Biochemist: Our starting design is a 94-residue minibinder against the chaperone NapD from Alphaproteobacteria.

The target sequence is MSISSLVMHVRPEAIDAVTVALGEFEGVELHAVTEDSRLVVTVDQPDNRKASDTLTRLQGLSGVLNASLIYNYFEPDTDAKEEGDDSL

The starting binder is SSKYEELEELLEEFLEEAREEVREFIGWLRERGGGDGEIVEQVEEQFENFEEVAREIFEILADEIDPEEFVRVLEKFFLRFLKILVRLLRRRRQ

Modelled complex:
């Protein structure tokens, strides 16, 4: 489980396109858009790999300049190869 | 700006009410758990994190968002904090 909050900085002319694109991501929600082209976004995913992949894809959207984490809560992935007590 | 001051008051009122709800929740945990100080510490830590997020959101949005919309954003982030609390209870009890 991963619950993340971030700010995306986006080119002003790309705000509408990025907003539409965000709606296509599962577990992604847009909460606010600022006049200086920042988006307050949350990313909730069932595992940390999906969360990492999602964050990478959001940063790769056309017109996105960067994405900065405000907060992240995560739990170890339950589908890991290891079961609890591992001999690493 | 007076909008900034209005949002700041809404933030502080929201956080005080949220803190009171968390205190009630901790009281409920103590009655059920008895000796589980670890879960109480985790709840307190996560509430402190929520407060920090809420204040950062305020600083990002303070000059740009309507008061009603700001409260709705705070409510959504508080709900996500509550989701974390439910996860904490499930992980440690079961």

How does it sit?

Structural biologist: Its second and third helices lie across the target's strands. Binder helix 2 meets target I70 and Y71, while helix 3 runs past target H31, T42, D44, I3 and E75. All structures and binding outcomes here come from computed predictions, not measurements.

Biochemist: The first trial is R80S. Binder R80, in helix 3, touches target T42, hydrogen-bonds to the S4 backbone and forms a salt bridge with D44. Should this variant bind worse than the starting design?

Structural biologist: Yes, it is predicted to bind far worse. No reliable placement emerges, perhaps because serine is too short to replace arginine's contacts. The start remains our working design.

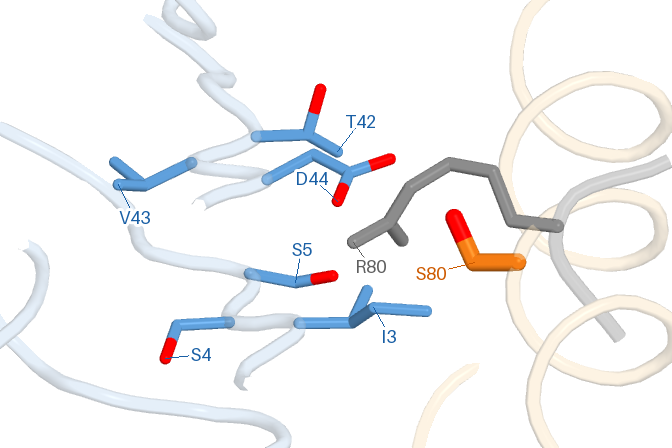
Binder edit R80S near target S4, T42 and D44, with the old side chain gray, the new one orange and target residues blue. Dashes in these pictures mark polar contacts in a single prediction; a bond that most other predictions lack is treated as absent in the text.

Biochemist: Imagine V73I/R80L. Binder V73, also in helix 3, grazes target H31, and R80 again gives up its polar contacts. How would predicted affinity compare?

Structural biologist: It comes out higher, and this becomes the working design. Binder I73 rests against target H31, and L80 against I3 and T42. Position 80 evidently can do without a charge. Hydrophobic packing may compensate, though either edit could supply the gain.

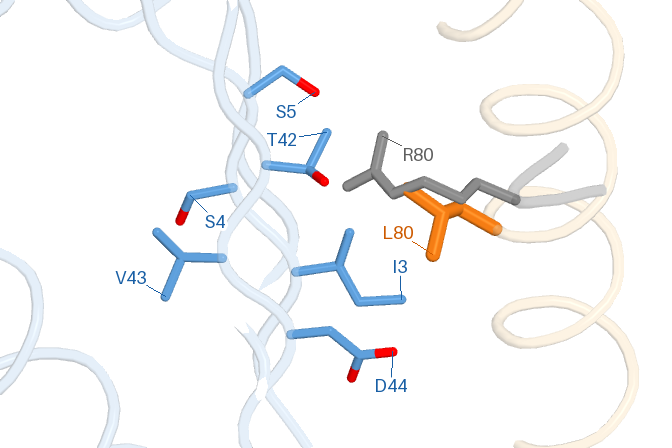
Binder edit R80L beside target I3, T42 and D44.

Biochemist: Binder I60, in helix 2, lightly contacts target V7, T34, R38, V40 and I70. Binder R87, in helix 3, touches target M1 and pairs with E75. Might I60M/R87K be expected to bind more poorly?

Structural biologist: Yes, much poorer binding is expected, so neither edit stays. The binder's placement becomes uncertain. Methionine may fit badly, or lysine may lack arginine's reach.

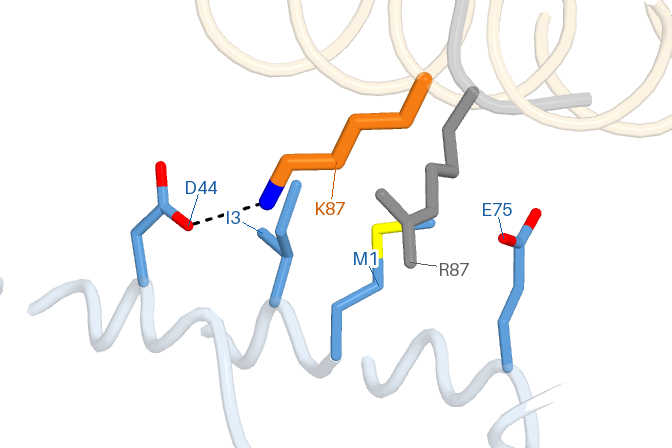
Binder edit R87K with target M1 and E75.

Biochemist: Take I60F alone, at that same lightly touching position. Is predicted binding up, down or flat?

Structural biologist: Sharply down, so I60 stays. There is no trustworthy complex to inspect, but the failure of both variants suggests a space that suits isoleucine better than a longer or bulkier side chain.

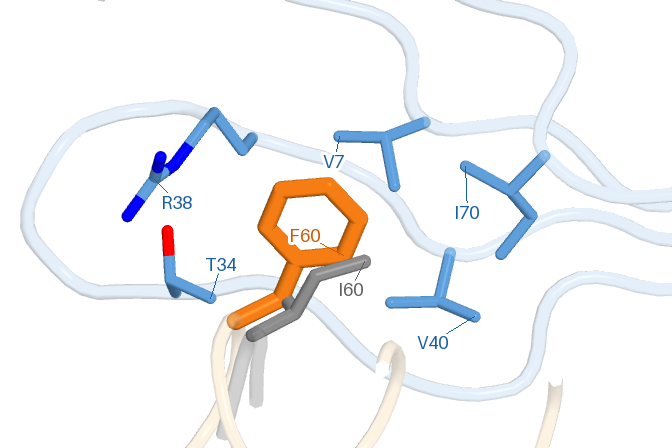
Binder edit I60F among target V7, T34, R38, V40 and I70.

Biochemist: Binder E56, in helix 2, touches target I70. In helix 3, F77 meets target S5, H31 and T42, while K83 touches target M1 and pairs with D44. Is modelled binding worse or better with E56Q/F77Y/K83A?

Structural biologist: Far worse, and we keep none of them. The complex is too uncertain to interpret. Losing the salt bridge or burying tyrosine's hydroxyl could each be costly.

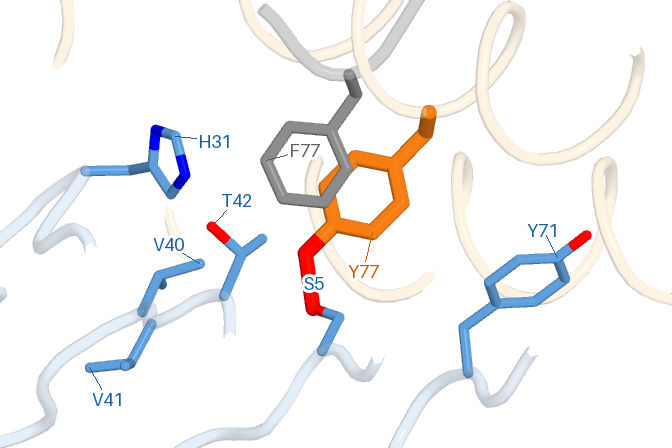
Binder edit F77Y near target S5, H31 and T42.

Biochemist: E56I/I84S changes that neighbour of target I70 along with binder I84, which sits in helix 3 against target I3 and Y73. True or false: predicted binding weakens.

Structural biologist: True, greatly, so the working design stands. No convincing bound arrangement appears. I suspect that small, polar serine leaves a hydrophobic patch uncovered, although E56I may contribute.

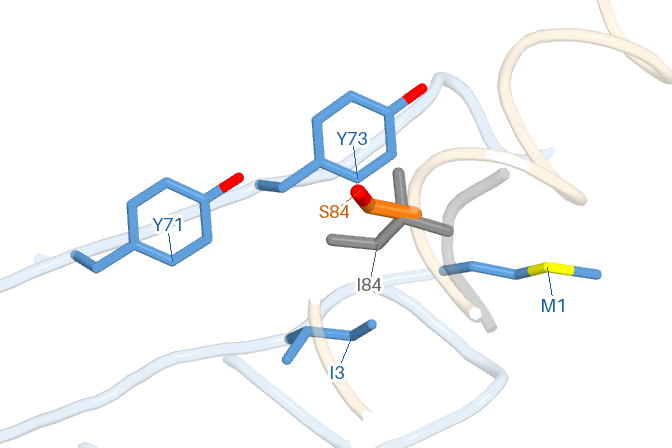
Binder edit I84S with target I3, Y71 and Y73.

Biochemist: Binder V53, in helix 2, contacts target I70 and Y71. Binder K76, in helix 3, lies against target H31 and pairs with E29. Should V53A/K76R bind worse than the working design?

Structural biologist: No, it is predicted to bind better, and both edits carry forward. A53 only brushes its target neighbours, R76 keeps the salt bridge and H31 contact, and binder I84 gains target Y71. The smaller alanine might let the helices settle differently, but neither edit is tested alone.

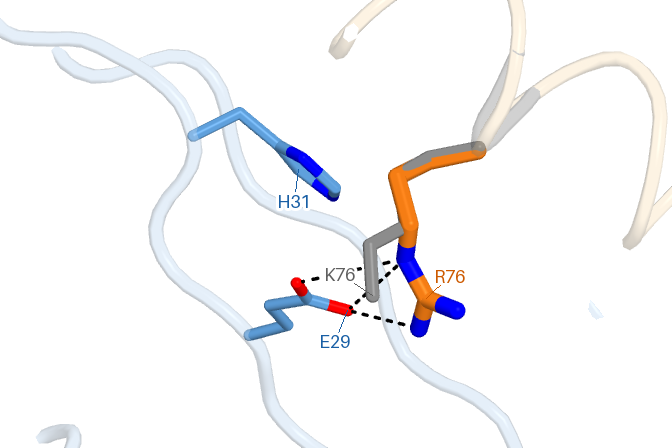
Binder edit K76R near target E29 and H31, with the old binder laid onto the new pose.

Biochemist: Binder loop residue E64 touches target T34 and hydrogen-bonds to the E35 backbone, close to acidic D36. Binder R87 and R91, in helix 3, both pair with target E75, and R91 also bonds to the P76 backbone. How would computed affinity compare with E64K/R87E/R91F?

Structural biologist: It is lower, so these are dropped. K64 gains a salt bridge to target D36, but E87 faces the like charge of E75, and F91 offers E75 only packing. The binder shifts, and its Q46 and N49 lose target Y71. Those costs probably outweigh the new attraction.

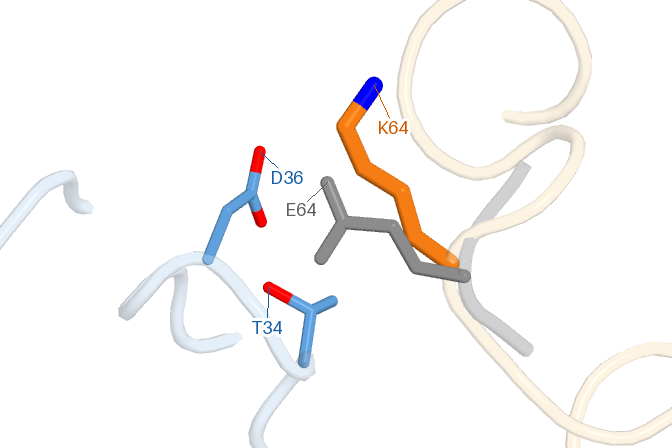
Binder edit E64K near target T34 and D36, with the old binder laid onto the new pose.

Biochemist: Binder R87 touches target M1 and forms salt bridges with target E75 and E83. Might R87N alone be expected to bind more poorly?

Structural biologist: No, better binding is expected, and N87 joins the working design. It retains target M1 and hydrogen-bonds to target Y73. A compact polar group may serve better here than flexible arginine, since exposed salt bridges often contribute little.

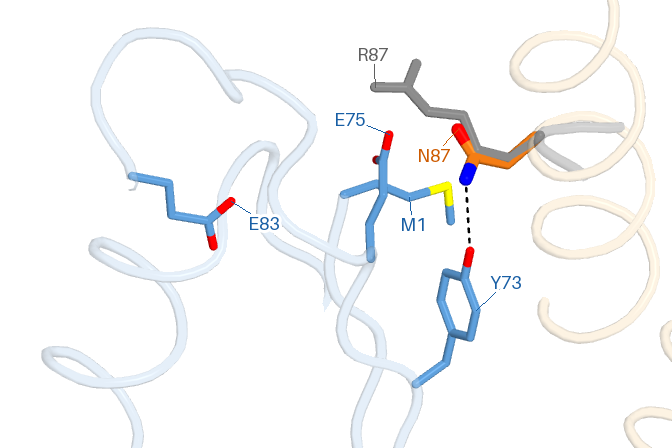
Binder edit R87N with target M1, Y73, E75 and E83.

Biochemist: Binder E56 still leans on target I70. Up, down or flat: predicted binding after E56V?

Structural biologist: Flat, so we retain E56. Valine touches I70 too, suggesting that this contact does not need the negative charge.

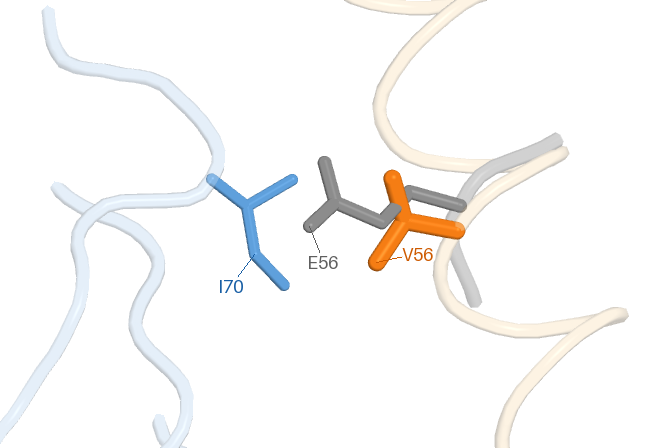
Binder edit E56V beside target I70.

Biochemist: Binder I57, in helix 2, just reaches target I70, while I84 covers target I3 and Y73. Is computed binding worse or better with I57L/I84A?

Structural biologist: Much worse, and both are discarded. L57 packs against target V40 and I70, but A84 loses target I3, and binder L61 and L88 lose target A32 and Y73, respectively. Shrinking position 84 is a plausible cause, echoing the serine variant.

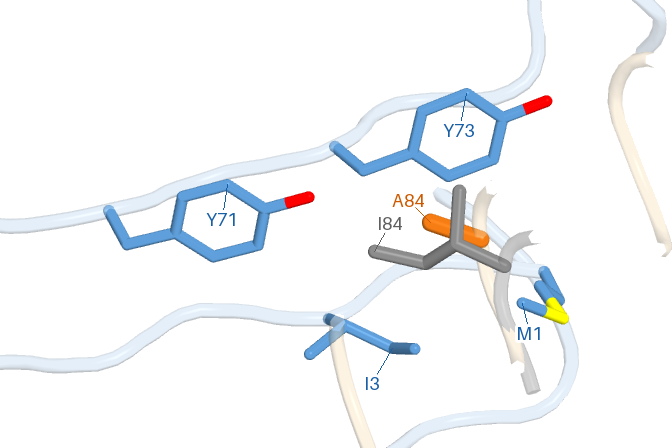
Binder edit I84A near target I3 and Y73.

Biochemist: Binder K83 touches target M1 and I3 and pairs with D44, while N87 contacts target M1 and Y73. True or false: K83V/N87W weakens predicted binding.

Structural biologist: True, by a wide margin, so K83 and N87 remain. The binder cannot be placed with confidence. Tryptophan may crowd the site, and valine cannot form the D44 salt bridge, which the unsuccessful K83A variant also lacks.

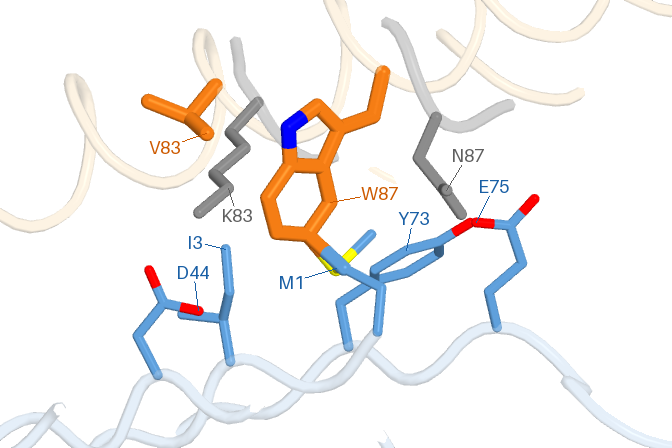
Binder edits N87W and K83V with target M1, D44, Y73 and E75.

Biochemist: Binder E56 touches target I70, binder I73 and R76 both touch target H31, and R76 pairs with target E29. Should E56K/I73Y/R76S bind worse than the working design?

Structural biologist: No, the prediction is better, and we adopt all three. The binder's new Y73 hydrogen-bonds to target S5 and packs against S5, H31, V40 and T42. K56 keeps target I70, while S76 loses the salt bridge and only skims H31. Tyrosine's broad ring and hydroxyl seem suited to this partly polar surface, though the trial does not isolate their effect.

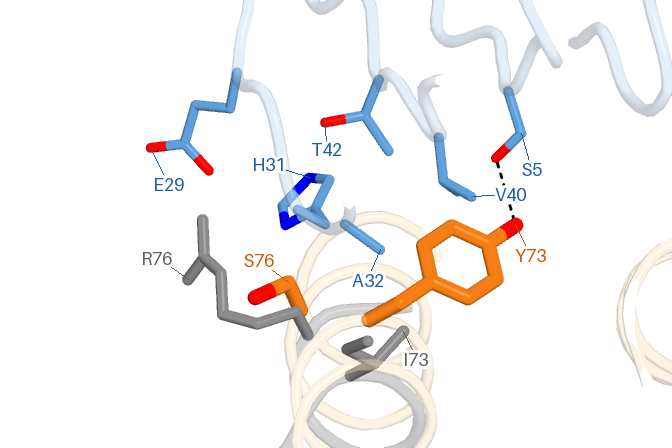
Binder edits I73Y and R76S among target S5, E29, H31, V40 and T42.

Biochemist: Imagine S76R/I84A. Binder S76 hardly reaches target H31, and I84 now contacts target I3, Y71 and Y73. How would modelled affinity compare?

Structural biologist: It is far lower, so the working design is unchanged. R76 restores the bridge to target E29, but A84 keeps only target Y73, and binder Y73 loses its packing on target S5. The bridge apparently cannot offset the lost packing.

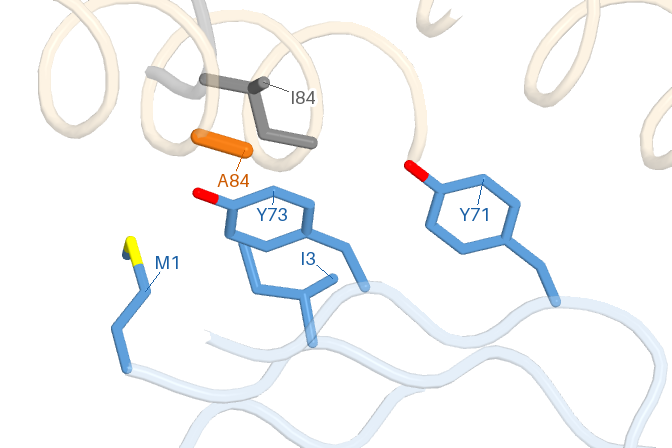
Binder edit I84A beside target I3, Y71 and Y73.

Biochemist: Binder R91 lies against target E75 and P76, with a salt bridge to E75. Might R91V be expected to bind more poorly?

Structural biologist: No, similar binding is expected, and R91 stays. Valine still touches target E75, so that salt bridge seems dispensable.

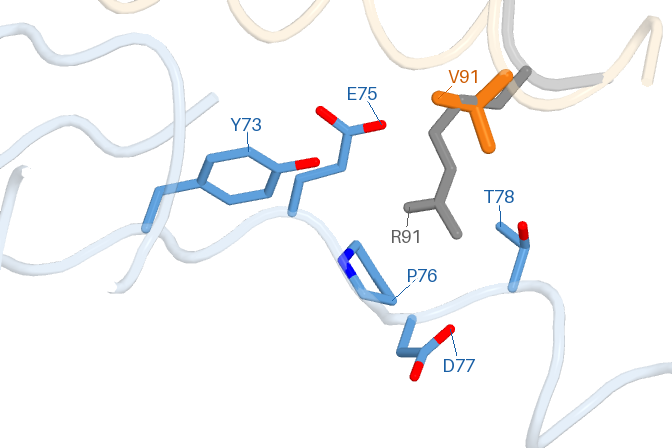
Binder edit R91V near target E75 and P76.

Biochemist: Binder I65, in the loop, rests on target A32 and T34, and I84 on target I3, Y71 and Y73. Up, down or flat: predicted binding after I65V/I84A?

Structural biologist: Far down, and neither is kept. V65 barely reaches target A32, and A84 again holds only target Y73. Both edits remove hydrophobic bulk, so both may contribute.

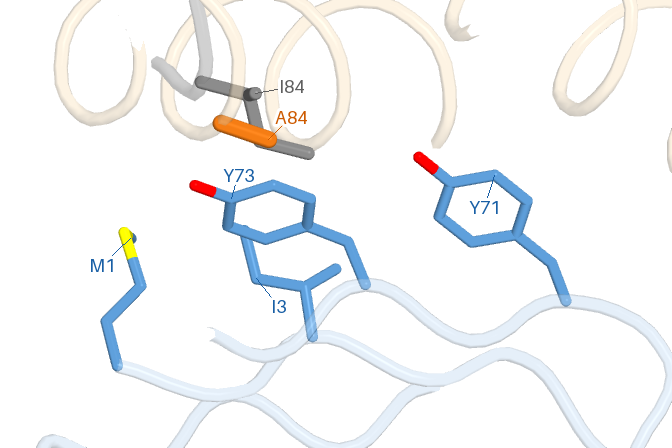
Binder edit I84A with target M1, I3, Y71 and Y73.

Biochemist: Which design comes out best overall?

Structural biologist: The one carrying V53A/E56K/V73Y/K76S/R80L/R87N. It is predicted to bind far better than the start, with a confidently modelled interface.

Its sequence is SSKYEELEELLEEFLEEAREEVREFIGWLRERGGGDGEIVEQVEEQFENFEEAARKIFEILADEIDPEEFVRYLESFFLLFLKILVNLLRRRRQ

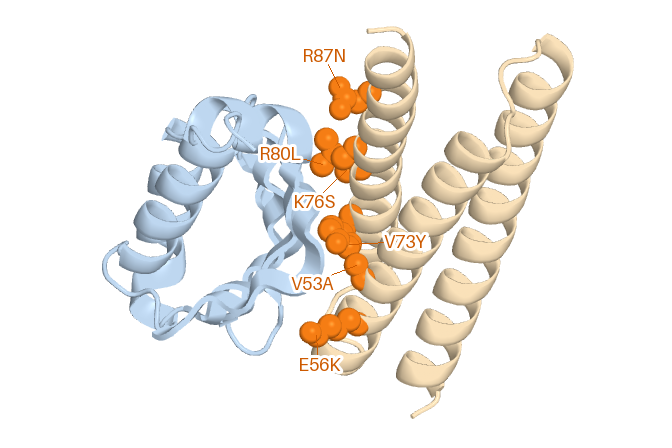
The whole final complex, with the target pale blue, the binder pale orange and side chains that differ from the start as orange spheres.

Biochemist: What does this target want from a binder?

Structural biologist: The predictions favor hydrophobic coverage of its strands, with well-placed polar groups alongside. On binder helix 3, that means tyrosine at 73 reaching target S5 and H31, phenylalanine at 77, leucine at 80 over target I3 and T42, and isoleucine at 84 against target I3, Y71 and Y73. Lysine at 83 pairs with target D44, and compact, polar asparagine suits 87, the only improvement shown by a single edit. Binder I57, I60, L61 and I65 extend the hydrophobic surface, while 56 and 91 tolerate valine.

The predictions argue against phenylalanine at binder position 60 and serine at 80. Every variant that shrinks I84 or removes K83 also fares far worse, always alongside other edits, so the cautious choice is to keep both.